# Nanobody variants against a DUF3630 family protein

The target is a DUF3630 family protein from Janthinobacterium, possibly a single domain of it: MFGQPLALGDARITYDSLSPLDLRQSVAALVDDLGEDLLQITCANGDIVDVGWYPAWHAQGRLRVVAVRGQDWEAPVFSAQPEKDPQALLQALRAALASVA

The starting binder is a 120-residue nanobody: QVQLVESGGGVVQPGRSLRLSCAASGFTVSTTVMGWYRQAPGKQRELVASINGKYGTANYADSVKGRFTISRDNSKNTMYLQMNSLKPEDTAVYYCATSVRVGYIPEKYWGQGTQVTVSS

In silico complex, binder last:
Amino acid sequence: MFGQPLALGDARITYDSLSPLDLRQSVAALVDDLGEDLLQITCANGDIVDVGWYPAWHAQGRLRVVAVRGQDWEAPVFSAQPEKDPQALLQALRAALASVA
Amino acid sequence: QVQLVESGGGVVQPGRSLRLSCAASGFTVSTTVMGWYRQAPGKQRELVASINGKYGTANYADSVKGRFTISRDNSKNTMYLQMNSLKPEDTAVYYCATSVRVGYIPEKYWGQGTQVTVSS
């Protein structure tokens, strides 16, 4: 992920349209690719770590990283809005994975 | 296969209303992000309205806020754009779009477009 390892343990990547993006480009350059479904990781027990851009396809949107237990999307056990920066995003992902580990 | 079919465009006078429909097949509208874009002659395509699949939140471009409403009817698997108080600057081809996971990677799909013309 962005040239850095991401330890998944027993989890698996469900989909990934985030890794091919050059997040150092401007939002205007990326906005048509900044959707709701950027990355999803599913743990063996069904818990989810999810990354999306909200509101999808809006230049004023933000990255959102959540960890969800029991399909409870309205009460995630972890939530962060990292800067659009590979290091900040990876840090948020690692924290989200640890919260459901 | 994923398909989006727009309808409801036409020629109307300023101040009038239109409702656009986007009939979806190959996916469920209630679980996916969907949106309406428009492209006027000589201009870049712009997002007009969107609705999140996971959270159900609607969002609008500033130029249409208060006049346009996006909605979904799950029983008909259809998205709508209610356009009130239409202005000549709303003249464009309107496209619906969605992002649907096909296998491992989410992909963006577009309808063919429907023309809206607002002129006296």

The target site combines acidic residues (D32, E36, D37, D50), aromatic residues (Y54, W57, H58, W73) and a strand running from I13 to D16. In the starting binder, CDR2 lies against target E36 and Y54, with binder K54 forming salt bridges to target D37 and D50. CDR3 reaches the strand, and binder V33, Y37, L47 and K108 surround target W57.

Numbering is sequential along each chain and follows no antibody scheme. Each round mutates the binder and compares it with the baseline, the best design so far. All structures and binding effects are computed, not measured in a laboratory.

## Round 1: S50F

With S50F, predicted binding deteriorates versus the baseline. The CDR2 serine only grazes target A56 and H58, and the phenylalanine variant cannot be placed with confidence. There may be too little room for a ring.

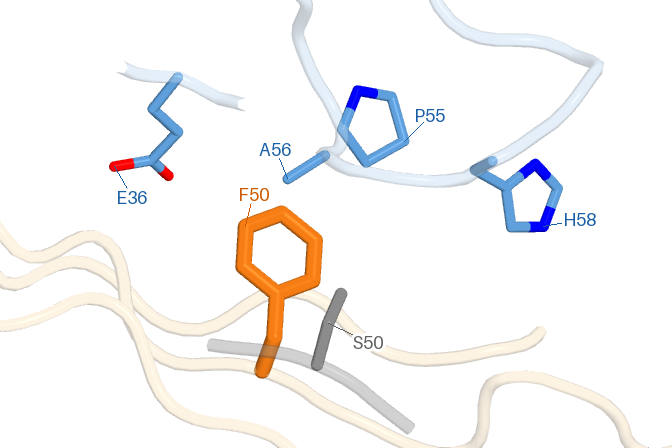
S50F near target E36, P55, A56 and H58, with the old side chain gray, the new one orange and target residues blue. Each close-up shows one of several predicted models, with close polar atoms joined by dashes; a bond that most other predictions lack is treated as absent in the text.

## Round 2: Y104D

Once Y104D is made, binding is expected to stay level, and the baseline is unchanged. The CDR3 tyrosine rests on target I13 and T14, whereas aspartate merely brushes T14, Y15 and D16. The ring's packing appears to contribute little.

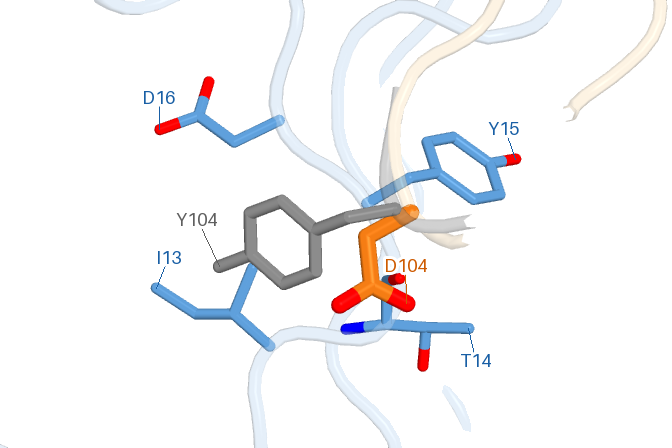
Y104D beside target I13, T14, Y15 and D16.

## Round 3: N52D

With N52D, modelled affinity climbs, and the mutation joins the baseline. Both side chains lie against target Y54, and binder V33 gains contact with target A56. The aspartate also brings a negative charge near target E36, normally a penalty, so the contacts do not fully explain the gain.

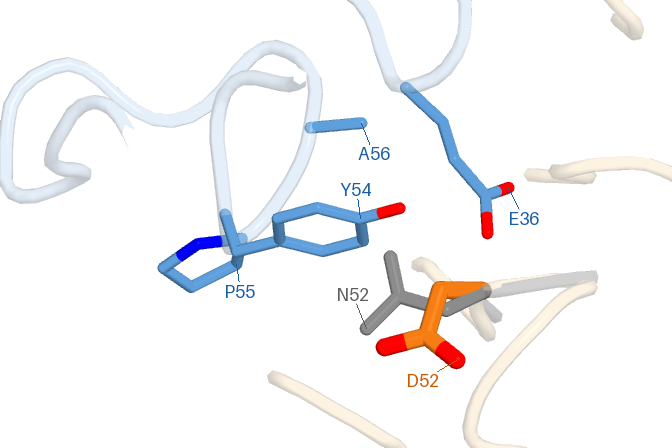
N52D among target E36, Y54, P55 and A56.

## Round 4: Y55E and R101Y

Y55E with R101Y likely gives worse binding in the model. E55 trades packing against target Y54, R64 and W73 for a salt bridge to R64. Y101 keeps the arginine's contact with target Y15 and adds hydrogen bonds to target S17 and the D37 backbone. However, binder D52 loses target Y54, and binder K54 loses target Y15 and W73. These CDR2 losses may outweigh the new bonds, though neither mutation is tested alone.

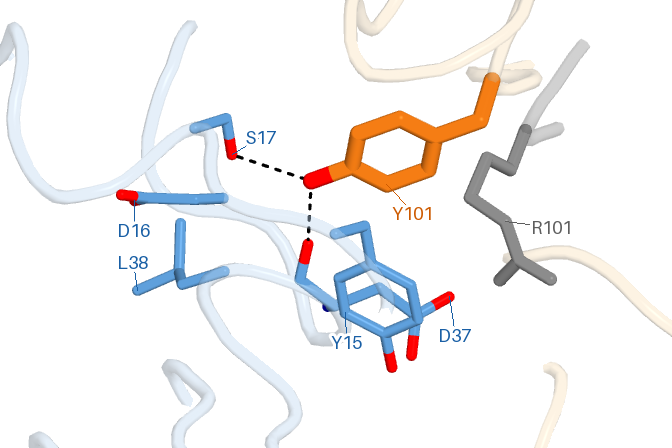
R101Y with target Y15, S17 and D37.

## Round 5: P106K

With P106K, predicted binding holds steady, and proline stays. Its packing against target D37 gives way to a lysine hydrogen bond with the target E36 backbone, while binder K54 loses its bond to target Y15. The changes may roughly cancel.

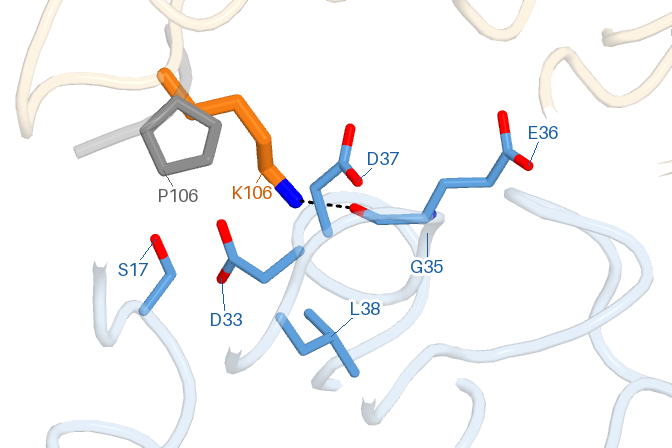
P106K near target S17, E36 and D37.

## Round 6: S50W

Once S50W is introduced, binding is expected to decrease sharply. In the current baseline the serine hydrogen-bonds to target H58, whereas the tryptophan variant has no reliable bound arrangement. Together with S50F, this suggests a space suited to a small side chain.

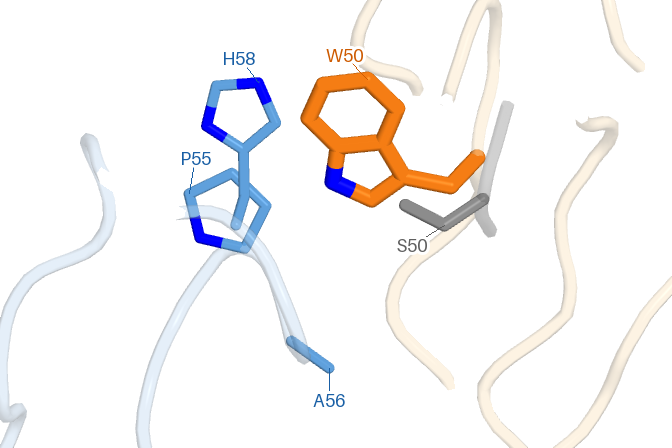
S50W beside target P55, A56 and H58.

## Round 7: G53H and A97W

Where G53H and A97W are made, computed affinity slips. H53 keeps the glycine's backbone bond to target E36, packs against that residue and hydrogen-bonds to target D37. W97 presses on target W57, which alanine scarcely reaches. Despite further gains nearby, binder Y37, N59 and P106 lose their packing with target W57, H58 and D37, respectively. The added bulk may displace existing contacts, but the mutations' effects cannot be separated.

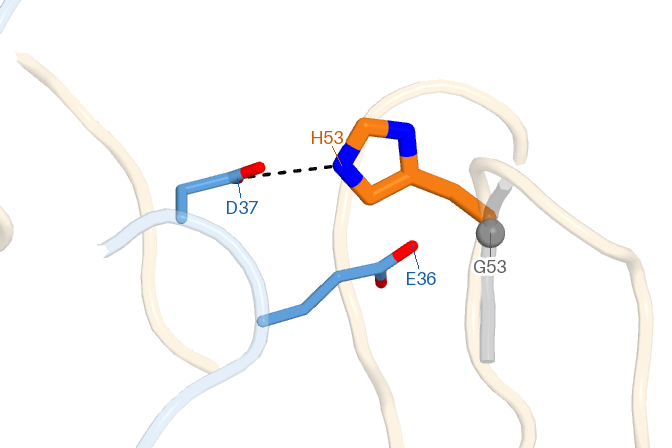
G53H with target E36 and D37.

## Round 8: P106V

The prediction for P106V is better binding, and valine is carried forward. It retains the proline's contact with target D37 and adds packing against target Y15 and a backbone hydrogen bond to target S17. Unlike proline, valine has a backbone NH and leaves the loop less constrained, which may help CDR3 settle. Binder Y104 now pairs backbones with target D16, binder K108 bonds to the target D32 backbone, and binder K54 gains a salt bridge to target E36.

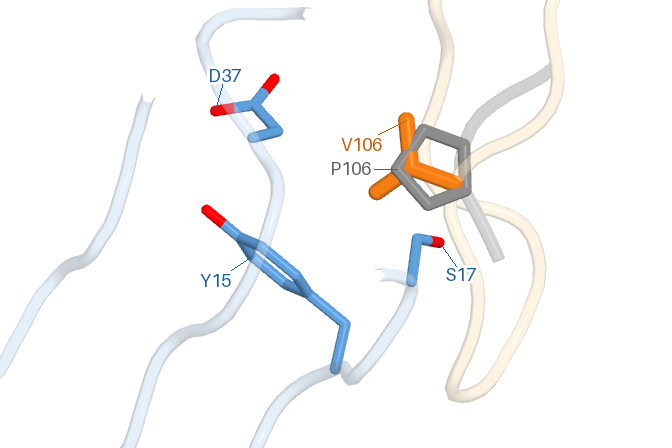
P106V against target Y15, S17 and D37.

## Round 9: V106N

With V106N, modelled binding deteriorates. Asparagine keeps the bond to target S17 and the packing against D37, and adds a bond to the D37 backbone, but it loses target Y15. Nonpolar contact with that ring seems more valuable than the extra polar bond.

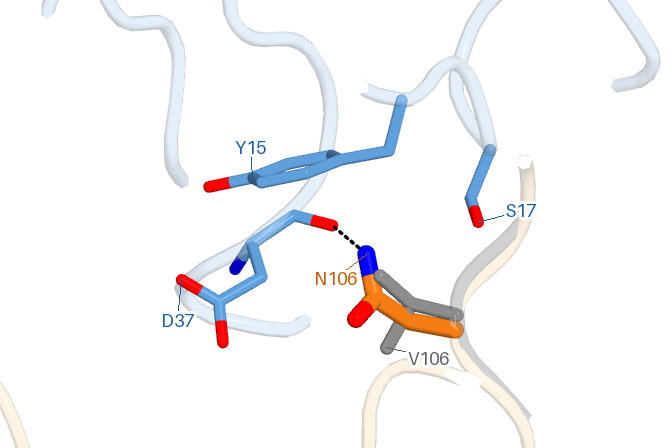
V106N beside target Y15, S17 and D37.

## Round 10: N59S and K108Y

Once N59S and K108Y are combined, binding is expected to decrease. S59 contacts target P55 and H58 as asparagine does. Y108 stays on target W57 but lacks the lysine's bond to the target D32 backbone. Binder K54 also loses its salt bridge to target E36, and binder V106 loses target Y15. Either mutation could be responsible.

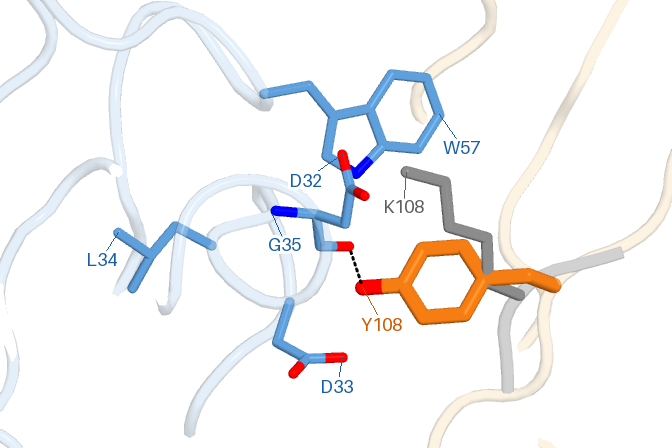
K108Y near target D32 and W57.

## Round 11: T32V

With T32V, predicted affinity is preserved, and the baseline stands. Neither residue makes lasting contact with the target from this CDR1 position, which probably explains the neutral result.

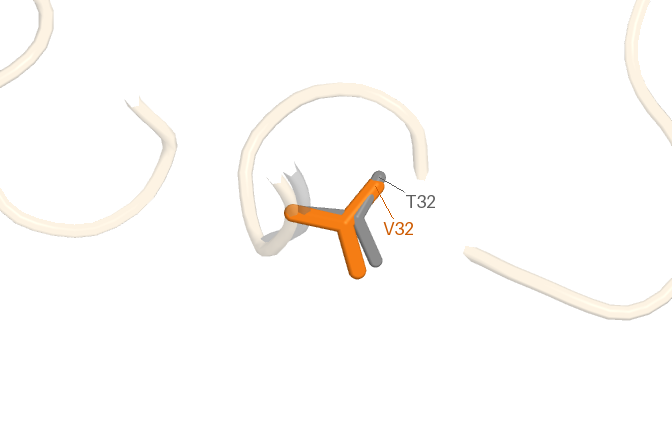
T32V, with no target residue close enough to draw.

## Round 12: Y104M

Y104M is expected to leave binding unchanged and is not adopted in this round. Methionine keeps the backbone pairing with target D16 and adds contact with target I13. The pairing needs no particular side chain, which may explain the tolerance.

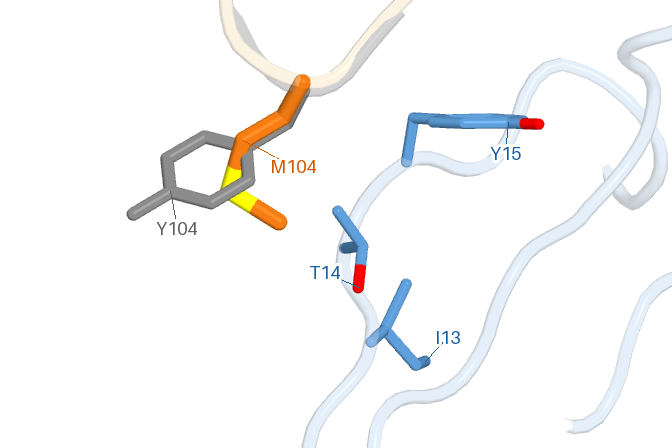
Y104M alongside target I13, T14 and Y15.

## Round 13: Y55K

With Y55K, computed binding holds steady, and tyrosine stays. Lysine gives up packing against target Y54 and sits near the like-charged target R64. Binder K54 gains a hydrogen bond to target Y54 but loses its salt bridge to target E36, and binder V33 and D52 lose some packing. These mostly unfavorable changes do not explain the level outcome.

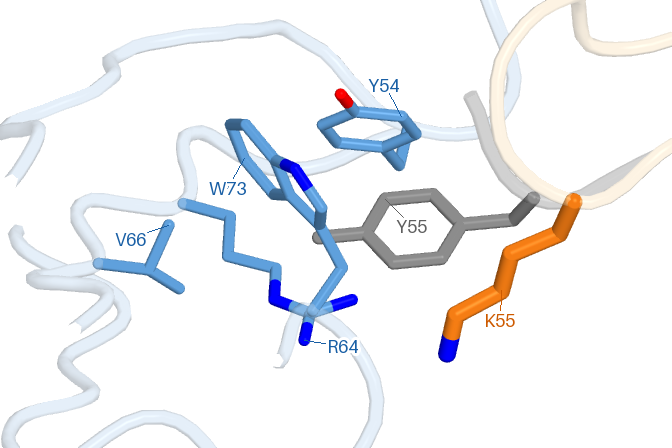
Y55K among target Y54, R64, V66 and W73.

## Round 14: N59P

Once N59P is made, binding is expected to decrease. Proline preserves the packing against target P55 and H58 and adds a backbone bond to H58. Binder K54 and Y55 gain hydrogen bonds, but K54 loses its salt bridge to target E36 and its contact with target W73. The rigid residue may shift CDR2 unfavorably.

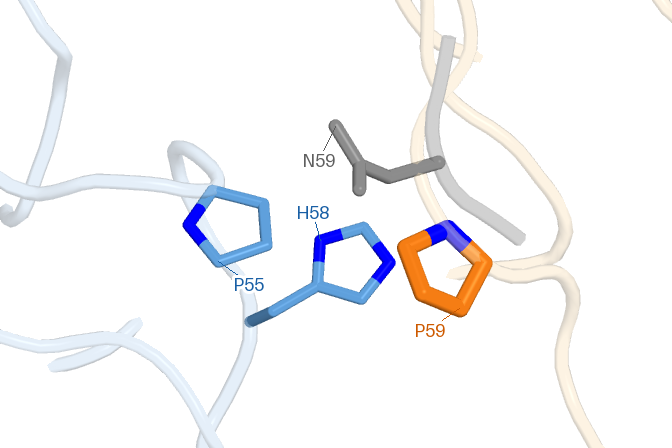
N59P beside target P55 and H58.

## Round 15: Y55R and R101I

Where Y55R and R101I are made, modelled affinity slips. Positions 55 and 101 still contact target Y54 and Y15, respectively, but R55 brings positive charge near target R64, and binder K54 loses its salt bridge to target E36. The neutral Y55K shares both drawbacks, so the cause remains unclear.

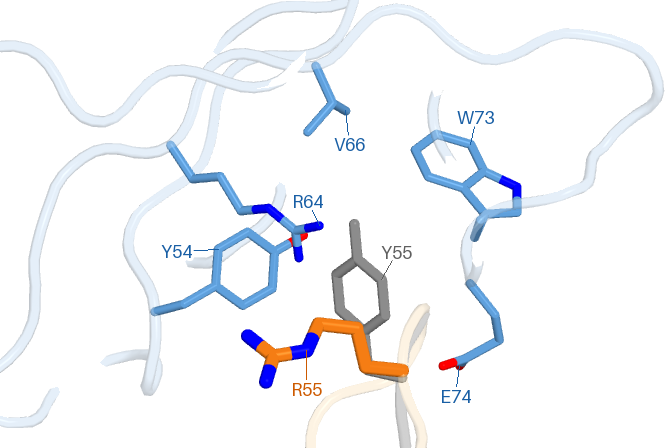
Y55R near target Y54, R64, W73 and E74.

## Round 16: Y104M and V106F

The prediction for Y104M with V106F is better binding, and both enter the baseline. M104 keeps the backbone pairing with target D16 and adds packing against I13 and T14. F106 retains the valine's contacts with target Y15, S17 and D37, while binder R101 gains a bond to the target T14 backbone. Since Y104M alone is neutral, the gain probably depends on phenylalanine, alone or together with methionine. Its larger ring may cover target Y15 more fully.

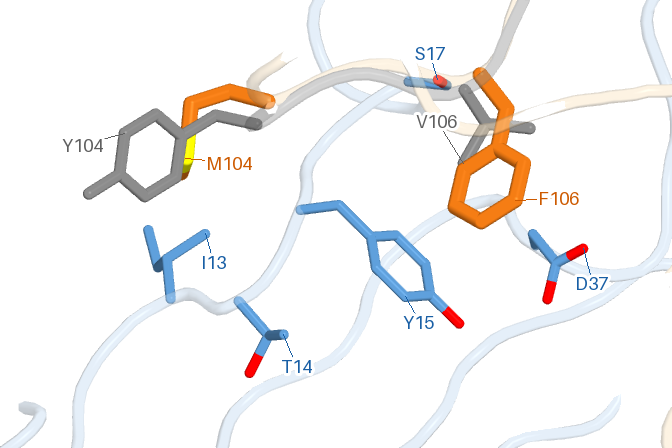
Y104M and V106F with target I13, T14, Y15, S17 and D37.

## Round 17: D52W and M104T

With D52W and M104T, predicted binding deteriorates markedly. W52 keeps contact with target Y54, reaches P55 and removes the like charge near E36. T104 keeps the backbone pairing with target D16 but loses I13 and T14. The earlier tolerance at binder position 104 points toward the tryptophan, although this round does not isolate it.

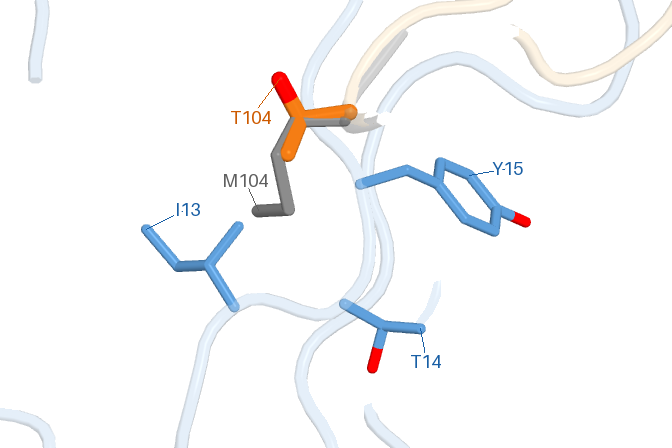
M104T beside target I13, T14 and Y15.

## Round 18: D52F

Once D52F is introduced, binding is expected to fall steeply. Phenylalanine lies against target P55 and A56 instead of Y54, and binder Y55 loses target W73. New hydrogen bonds from binder Y37 and K54 do not compensate. A large ring here plausibly disturbs how CDR2 sits, which would also fit the D52W variant.

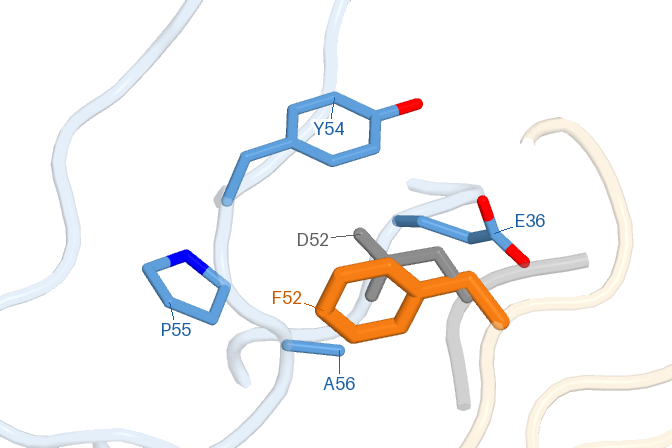
D52F among target E36, Y54, P55 and A56.

## The resulting design and its interface

The best design overall comes from round 16: QVQLVESGGGVVQPGRSLRLSCAASGFTVSTTVMGWYRQAPGKQRELVASIDGKYGTANYADSVKGRFTISRDNSKNTMYLQMNSLKPEDTAVYYCATSVRVGMIFEKYWGQGTQVTVSS

It differs from the start by N52D, Y104M and P106F. Its predicted binding is far better than that of the start, and the modelled interface is moderately confident.

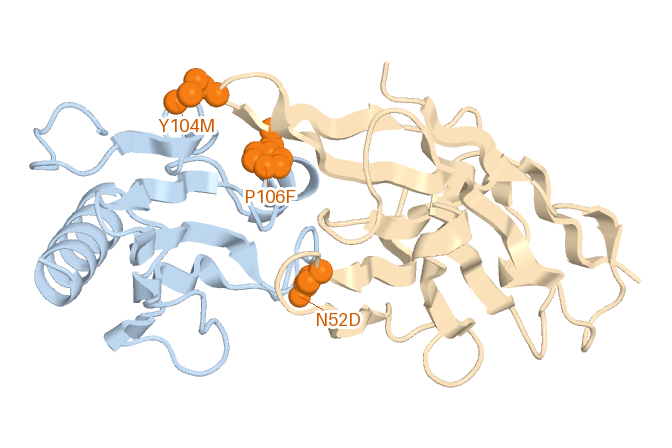
The final complex, with the target pale blue, the binder pale orange and side chains that differ from the start as orange spheres.

In CDR2, the predictions favor compact residues around K54, which reaches the acidic patch of target E36, D37 and D50. These are serine at 50, aspartate at 52 and, less certainly, glycine at 53. In CDR3, they favor a hydrophobic residue at 106, with phenylalanine in the best design, that packs against target Y15 and D37 while its backbone bonds to target S17. Binder position 104 pairs with target D16 through its backbone and accepts varied side chains.

Binder V33, Y37, L47 and K108 enclose target W57, and binder R101 rests on target T14 and Y15. None of these binder residues is mutated alone, nor is K54, so their importance is inferred mainly from contacts.

The predictions disfavor aromatic bulk at binder positions 50 and 52, proline at 59 or 106, and asparagine in place of a hydrophobic residue at 106. They also tend not to reward new hydrogen bonds that come at the expense of existing packing.